The target was a LuxR-family two-component transcriptional regulator from Rhodospirillaceae.

Target sequence: MRVLLADDHSIIRNALKFILQDLEAEVTFEEAREYPSLEDRLAAEGPPLDMVVMDLQMPGYEGLAQIRRIVERAAPTPIAVFSMMEAVEDMRAVLRQGVRAFIPKSTDEALIGTLLKLVAGGGTYVPAQVSGISDCRFPPPLKVVLATDIRTIGEDFDDNPRLSDLTRRQREVLALMSQGLSNLEIGNRLGLNLSTVKTHVTGILKALDAGNRTQAVLMARGLDHG

Starting nanobody, numbered sequentially along its chain: QVQLVESGGGLVQPGRSLRLSCAASGYTISTYLMAWYRQAPGKQRELVASIFSNGLPGYADSVKGRFTISRDNGKNTVYLQMNSLKPEDTAVYYCNVYGSDYWGQGTQVTVSS

Modelled complex:
């Protein structure tokens, strides 16, 4: 296995070498300390790489388009990002460029090697907090992006008499609407395609005599707006 | 009521500077990747600059060295300092969370030769 380690800190590169050497009988390392060197290696003729493990904060970082170019130039070689960044939307933005994994540097050492071997074998890894099926929009209010057990979806509406005419599925859809989820996110949460979700939303609007999505949510919560 | 309001646009001569501001209300942007986009008439909206929650900035090739993105999380605001403006920079400029589909009215920048 041949791995390119791109990080400007030698202690990080050395730690990754030790982790992978413990798990892989034969591993060869190449190193880069900055983006230009990483890009030059990917452009050059050389032995095929099985994986690239890269930091984000290295000299020569230019932006998200640079990450996308690196992914494209390395293809089919997977890129795993190993970074101090842990903000959910930062990780999502990087994953959208086509990196195969985002591994926070805070990840338990026992897991890092296993995750990197998974990626080298053609697997994908995202941290649990970014595993949502959102197509990245204006972010919902922070209190809405909580993972919720599907059995508890709709409990906010169980004792509201205005909702007695809604089906169980419609109440589940309405509860997710009130949490600020898009129709696509609702479908992914409930295992429904987008057209089915839109049908449920239309049925909810009709059942509540609501003119729009916002009005339906307000009526369901007993907030008097129309 | 989450809003991102762009300001600071105007008509300027080539070679001059402008500073755009993006104020967020009803929402704390400190944990989000923020971005400036622009759209010239008849063209697709394009990413101009981005800034990670930790302040790491990135730029399109066309503005590198001339534009600087920054953030002040205490003021819940993102800035775009635009130096050495060219007629090709003429566009409506939009601020957004990276990857969001919601767009405000933006702020017009016109660089007249």
């Amino acid at each position: 296995m041949r791995v390119l380690l791109a990080d400007d800190h030698s202690i990080i590169r050395n730690a990754l070498k030790f982790i992978l050497q413990d798990l892989e009988a034969e591993v060869t390392f190449e190193e880069a300390r900055e983006y230009p060197s990483l890009e030059d290696r990917l452009a050059a003729e050389g032995p095929p790489l099985d994986m690239v493990v890269m930091d984000l904060q290295m000299p020569g970082y230019e932006g998200l388009a640079q990450i996308r170019r690196i992914v494209e130039r390395a293809a089919p070689t997977p890129i795993a990002v190993f970074s101090m960044m842990e903000a959910v939307e930062d990780m999502r933005a990087v994953l959208r460029q086509g990196v195969r994994a985002f591994i926070p540097k805070s990840t338990d050492e026992a897991l890092i090697g296993t995750l990197l071997k998974l990626v080298a074998g053609g697997g994908t890894y995202v941290p649990a907090q970014v595993s949502g099926i959102s197509d990245c929009r204006f972010p919902p209010p922070l209190k809405v992006v909580l993972a919720t057990d599907i059995r508890t979806i709709g409990e906010d509406f169980d004792d509201n008499p205005r909702l007695s005419d809604l089906t169980r599925r419609q109440r589940e859809v309405l509860a997710l609407m009130s949490q600020g989820l898009s129709n696509l996110e609702i479908g992914n949460r409930l295992g429904l395609n987008l057209s089915t979700v839109k049908t449920h939303v239309t049925g909810i609007l009709k059942a509540l005599d609501a003119g729009n999505r916002t009005q339906a949510v307000l009526m369901a919560r007993g907030l008097d707006h129309g | 009521q989450v809003q991102l309001v762009e300001s600071g646009g105007g008509l300027v001569q080539p070679g001059r500077s402008l500073r755009l501001s993006c104020a967020a209300s009803g929402y704390t942007i400190s944990t989000y990747l923020m971005a400036w986009y622009r759209q010239a008439p008849g063209k697709q909206r394009e990413l101009v600059a981005s800034i990670f929650s930790n302040g790491l900035p990135g730029y399109a090739d066309s503005v590198k060295g001339r534009f600087t993105i920054s953030r002040d999380n205490g003021k819940n605001t993102v800035y775009l300092q635009m130096n050495s403006l060219k007629p090709e920079d003429t566009a409506v400029y939009y601020c957004n969370v990276y990857g969001s589909d919601y767009w405000g009215q933006g702020t017009q920048v016109t660089v007249s030769s």

All structures and effects on binding described here were computed rather than measured.

## Candidate 1

The binder's mutations were Gly58 to Trp, Tyr98 to Gln and Asp101 to Tyr. Tyr98, in CDR3, had packed against target Leu64 and Ala93 and hydrogen-bonded to target Gln97, while the other two only grazed the surface. The candidate ranked far worse than the starting design, which remained the running best. No reliable binding pose emerged; losing the Tyr98 ring or crowding position 58 could have been responsible.

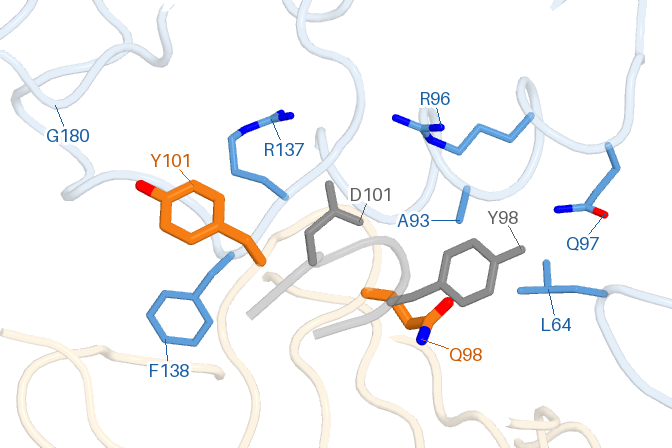
Tyr98 to Gln and Asp101 to Tyr overlaid on the earlier pose (old side chains gray, new orange), near target Leu64, Gln97 and Phe138 (blue). Only one of the repeated predictions is pictured each time, with dashes for its possible hydrogen bonds; the text counts only contacts that most of the models share.

## Candidate 2

This candidate paired Tyr59 to Arg in CDR2 with Gly99 to Val in CDR3. Tyr59 had shared a backbone-to-backbone hydrogen bond with target Glu62, and Gly99 had lacked a steady partner. A predicted gain made this the running best. Arg59 kept the backbone bond, Val99 packed against target Arg96, and binder Phe52 reached target Leu64, although binder Ser100 lost its hydrogen bond to target Phe138. The added packing may have outweighed that loss.

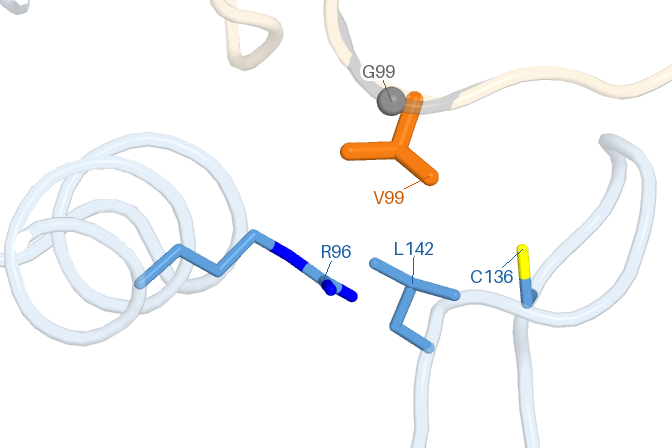
Gly99 to Val, with target Arg96, Cys136 and Leu142.

## Candidate 3

Val97 to Thr, Tyr98 to Arg and Tyr102 to Asp all fell in CDR3. Of these, only Tyr98 held steady contacts in the running best, with target Leu64, Ala93 and Gln97. The predicted loss was large. The binder could not be placed confidently, perhaps because charged arginine suited the leucine and alanine surface less than a ring did.

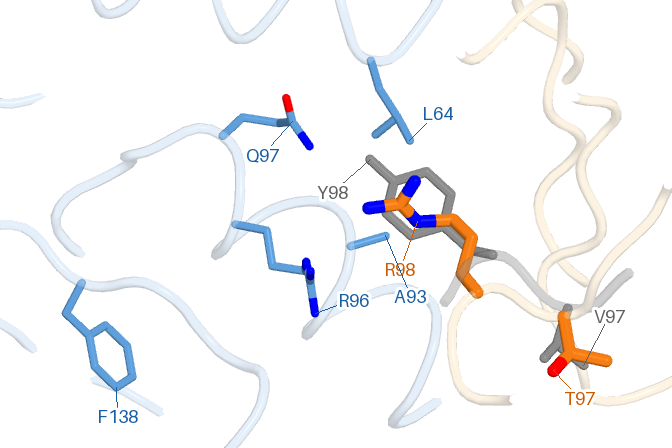
Tyr98 to Arg and Val97 to Thr, with target Leu64, Ala93 and Gln97.

## Candidate 4

CDR2 received Phe52 to Tyr and Arg59 to Glu. Phe52 had nestled among target Tyr61, Leu64, Met85, Asp90 and Val94, and Arg59 had bonded to the backbone of target Glu62. This was a far poorer predicted binder, with no dependable pose. A hydroxyl may have been costly to bury in that largely hydrophobic patch, and Glu59 may have repelled target Glu62.

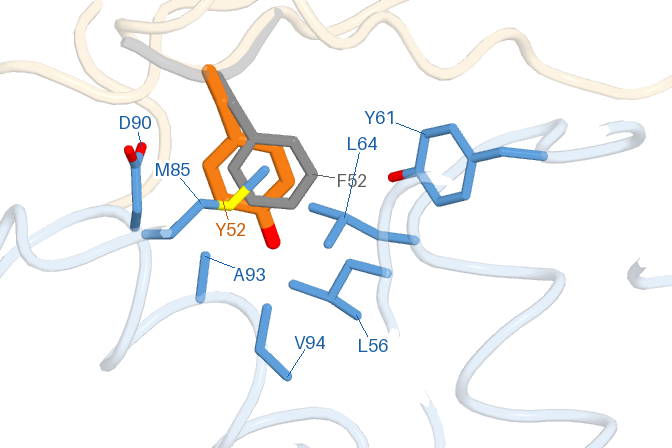
Phe52 to Tyr on the earlier pose, among target Tyr61, Met85 and Val94.

## Candidate 5

Thr31 to Ile came with Ser53 to Asp and Tyr102 to Phe. Ser53 had hydrogen-bonded to target Asp90 through both backbone and side chain; Thr31 had brushed target Ala87 and Glu89, and Tyr102 had no stable contact. The set was predicted to impair binding severely. Its pose was uncertain, but placing one carboxylate beside another at target Asp90 was a plausible cause.

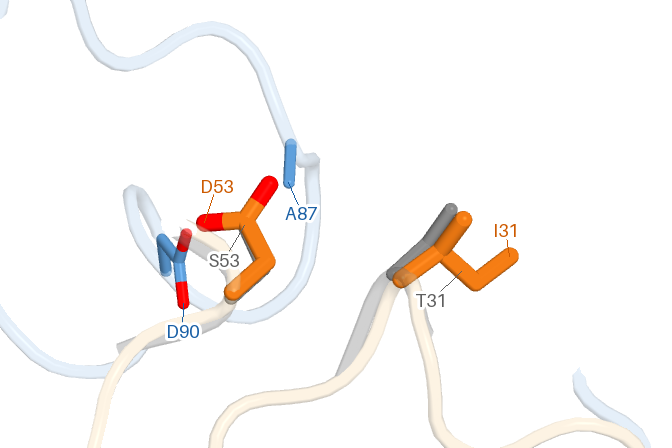
Ser53 to Asp and Thr31 to Ile, overlaid near target Ala87 and Asp90.

## Candidate 6

The mutations were Tyr27 to His, Tyr32 to Asn and Ser50 to Arg. In CDR1, Tyr27 had no regular partner and Tyr32 had rested against target Glu89; in CDR2, Ser50 had just reached target Leu64. The candidate ranked far worse and gave no clear pose. Arginine may have been too large and polar beside that leucine, and asparagine too short to replace the ring.

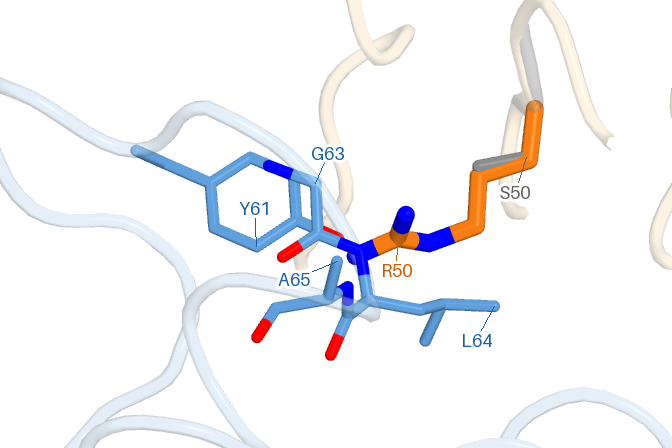
Ser50 to Arg on the earlier pose, beside target Tyr61 and Leu64.

## Candidate 7

Tyr32 to His, Leu56 to Met and Tyr98 to Phe altered established contacts. Tyr32 had touched target Glu89; binder Leu56, target Gln57, Tyr61 and Met85; and Tyr98, target Leu64, Ala93 and Gln97. The result was a predicted loss.

In a shifted pose, His32 kept its contact and Met56 exchanged target Met85 for the target's own Leu56. Phe98 retained its packing and gained a backbone hydrogen bond to target Arg96 but, lacking a hydroxyl, lost the bond to target Gln97. Binder Asn54 also lost its bond to target Gln57. These losses may have outweighed new packing by Val99 against target Glu89 and Arg92.

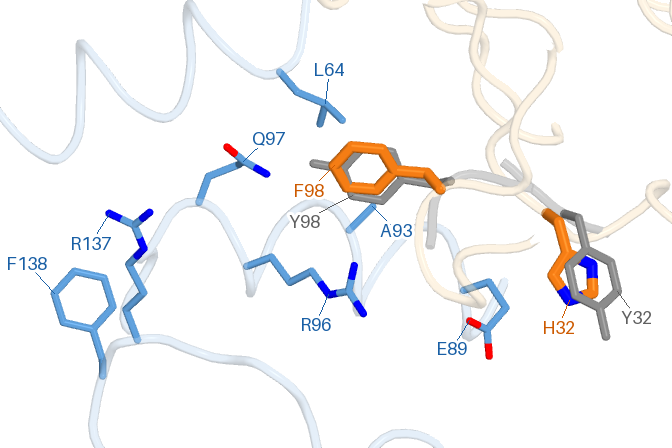
Tyr98 to Phe and Tyr32 to His, with target Leu64, Glu89 and Gln97.

## Candidate 8

Tyr32 to Glu, Ser53 to Asp and Ser100 to Val were combined. Tyr32 had leaned on target Glu89, Ser53 had bonded to target Asp90, and Ser100 had no lasting contact. A large predicted loss followed, without a trustworthy pose. Each new carboxylate would have faced an acidic target residue, suggesting charge repulsion.

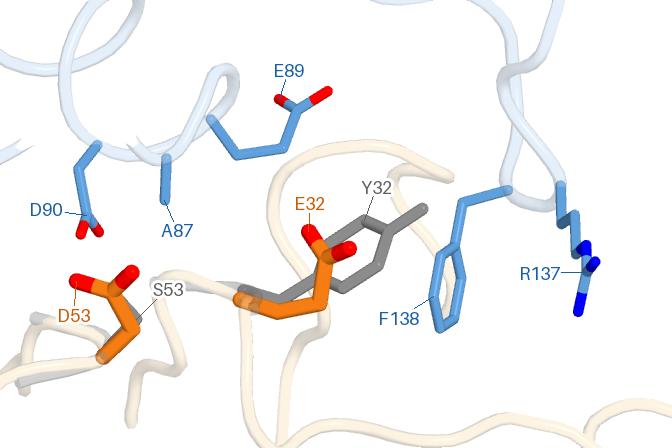
Ser53 to Asp and Tyr32 to Glu, overlaid near target Glu89 and Asp90.

## Candidate 9

Tyr27 to Asp accompanied Gly58 to Arg. Tyr27 had made no consistent contact, while Gly58 had skimmed target Tyr61, Glu62 and Gly63. The pair ranked far worse, leaving the pose unresolved. Those sparse contacts did not explain the result, although candidates 1 and 9 together hinted that position 58 had little room for bulk.

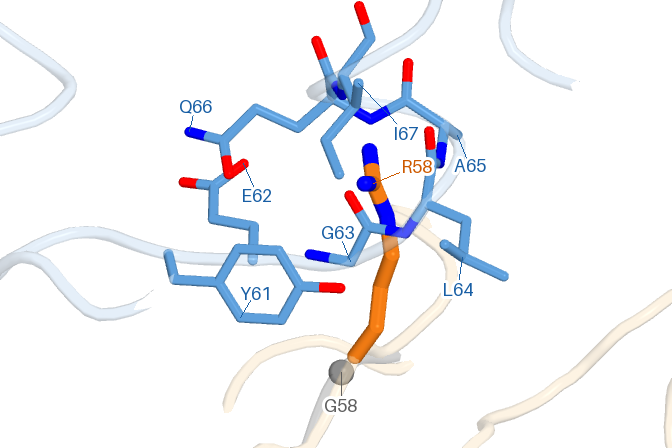
Gly58 to Arg on the earlier pose, beside target Tyr61, Glu62 and Gly63.

## Candidate 10

This candidate carried Tyr32 to His, Leu33 to Phe and Arg59 to Ser. Tyr32 had contacted target Glu89, Leu33 had only grazed target Leu64, Glu89, Asp90 and Ala93, and Arg59 had bonded to target Glu62. It was a better predicted binder and became the running best.

Phe33 packed against target Leu64 and Ala93, His32 and Ser59 preserved the earlier contacts, and binder Val99 reached target Glu89. The larger side chain at position 33 probably filled hydrophobic space, though its contribution was not isolated.

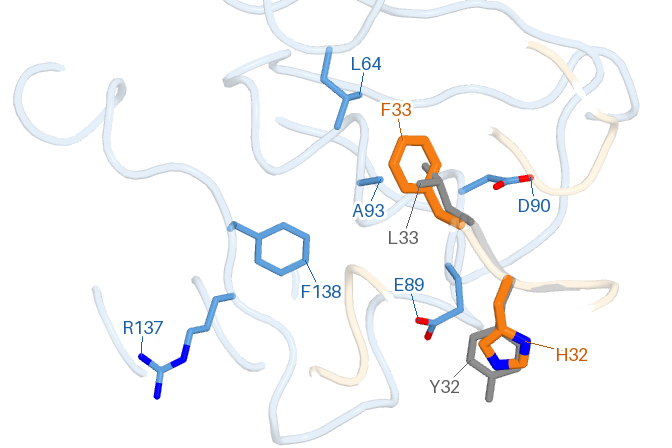
Leu33 to Phe and Tyr32 to His, with target Leu64, Glu89 and Ala93.

## Candidate 11

Next came Ile29 to Phe, Phe33 to His and Leu56 to Gly. Ile29 had no steady partner, but Phe33 had covered target Leu64 and Ala93, and binder Leu56 had met target Gln57, Tyr61 and Met85. The mutations were predicted to impair binding greatly. No convincing pose remained, possibly because a more polar ring and a missing side chain weakened the hydrophobic packing.

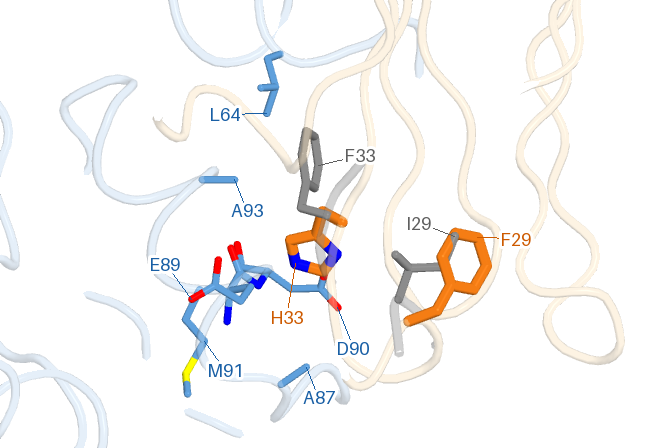
Phe33 to His and Ile29 to Phe, overlaid near target Leu64, Glu89 and Ala93.

## Candidate 12

His32 to Asn, Phe52 to His and Tyr98 to Arg each replaced a ring. His32 had touched target Glu89, Phe52 had occupied the patch around target Met85, and Tyr98 had spanned target Leu64, Ala93, Arg96 and Gln97. This was a much poorer predicted binder. It lacked a reliable pose, and polar replacements on both hydrophobic patches were a likely reason.

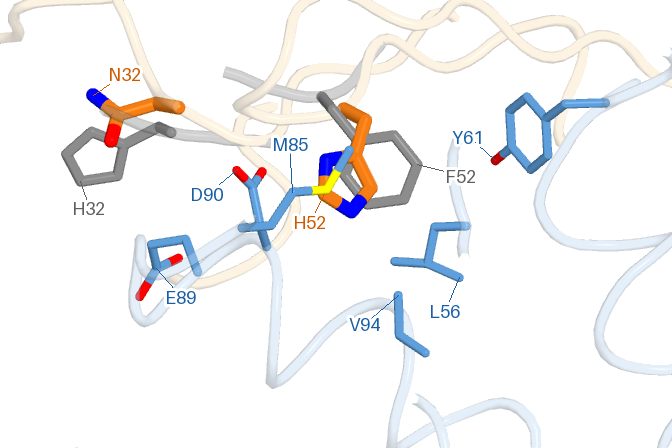
Phe52 to His and His32 to Asn, overlaid near target Tyr61, Met85 and Glu89.

## Candidate 13

Thr31 to Val was paired with Ser50 to Phe. Thr31 had lightly touched target Ala87 and Glu89, as Ser50 had target Leu64. The predicted loss was large and the pose uncertain. Since arginine and phenylalanine at position 50 both accompanied losses, crowding seemed a reasonable explanation.

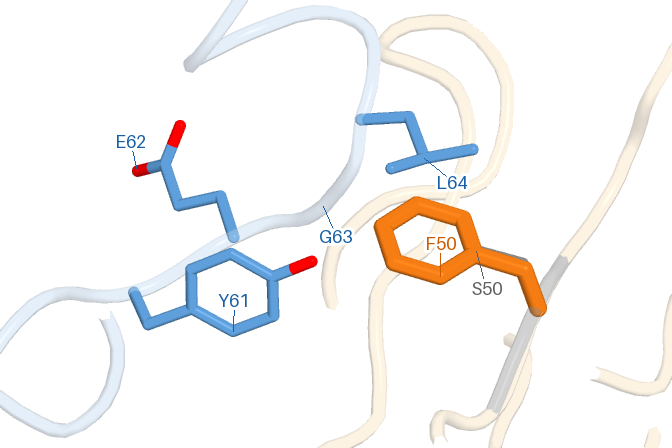
Ser50 to Phe on the earlier pose, beside target Tyr61 and Leu64.

## Candidate 14

The mutations were Thr31 to His, His32 to Arg and Leu56 to Glu. Thr31 had brushed the target, His32 had rested on target Glu89, and binder Leu56 had covered target Gln57, Tyr61 and Met85. The candidate ranked far worse, with no settled pose. Arginine could in principle have paired with target Glu89, so suspicion fell more on burying a charge at position 56.

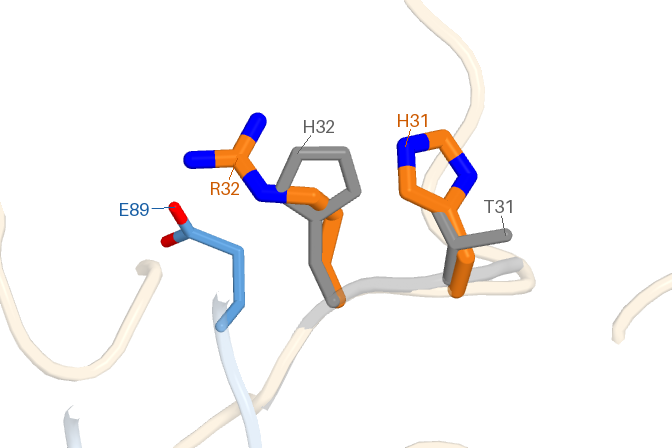
His32 to Arg and Thr31 to His, overlaid near target Glu89.

## Candidate 15

His32 to Lys came with Pro57 to Gly and Ser59 to Arg. His32 had packed against target Glu89, Pro57 had grazed target Tyr61, and Ser59 had bonded to the backbone of target Glu62. The combination was predicted to improve binding and became the running best.

Lys32 kept the packing and added a salt bridge to target Glu89, while positions 57 and 59 retained their contacts. The new charge pair may have driven the gain, even though binder Asp61 lost a salt bridge to target Arg69 and binder Lys64 stopped packing against target Glu62.

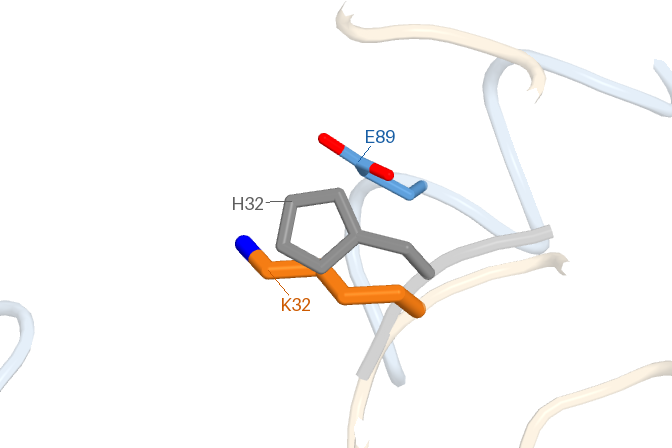
His32 to Lys, with target Glu89.

## Candidate 16

Phe52 to Met, Tyr98 to Glu and Ser100 to Thr were made together. Phe52 had filled the patch around target Met85, Tyr98 had lain against target Leu64, Ala93 and Arg96, and Ser100 now hydrogen-bonded to target Glu89. A large predicted loss resulted. No dependable pose was found, plausibly because neither flexible methionine nor charged glutamate reproduced the aromatic packing.

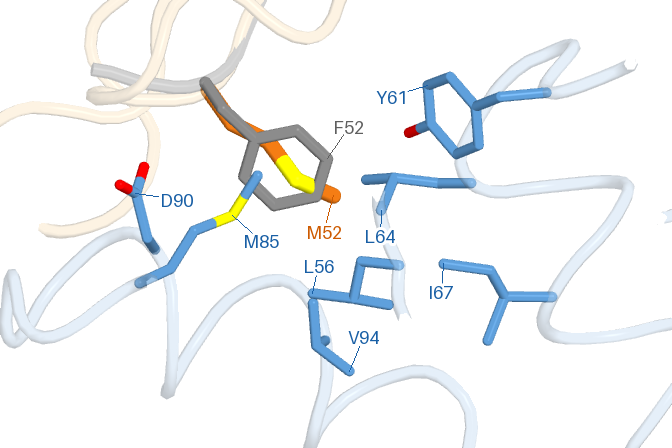
Phe52 to Met on the earlier pose, among target Tyr61, Met85 and Val94.

## What the target favored

Candidate 15 was the best overall and a far better predicted binder than the start. It carried Tyr32 to Lys, Leu33 to Phe, Pro57 to Gly, Tyr59 to Arg and Gly99 to Val.

Final sequence: QVQLVESGGGLVQPGRSLRLSCAASGYTISTKFMAWYRQAPGKQRELVASIFSNGLGGRADSVKGRFTISRDNGKNTVYLQMNSLKPEDTAVYYCNVYVSDYWGQGTQVTVSS

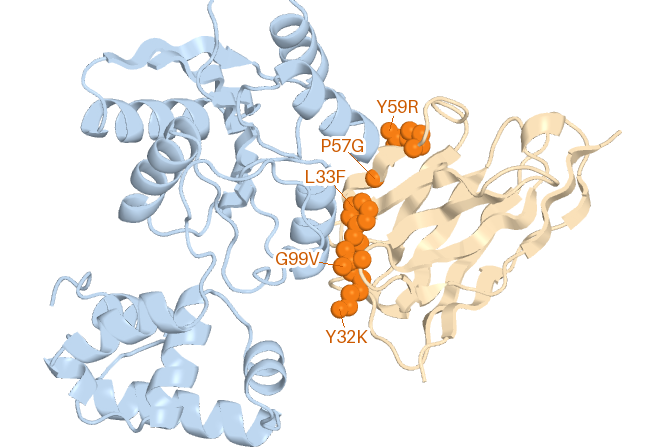
The final complex, with the target pale blue, the binder pale orange and side chains differing from the start as orange spheres.

The predictions favored a hydrophobic center: binder Phe33 and Tyr98 over target Leu64 and Ala93, binder Phe52 and Leu56 against target Tyr61 and Met85, and Val99 along the target helix bearing Arg92. Around it, they favored Lys32 and Ser100 at target Glu89, Ser53 at target Asp90 and Asn54 at target Gln57. Position 59 bonded through its backbone and accepted tyrosine, arginine or serine.

Because mutations always came in groups, individual preferences remained inferences. Taken together, the predictions favored keeping binder positions 50 and 58 small, avoiding acids at 32, 53 and 59 near the target's carboxylates, and avoiding more polar or charged replacements at 33, 52, 56 and 98.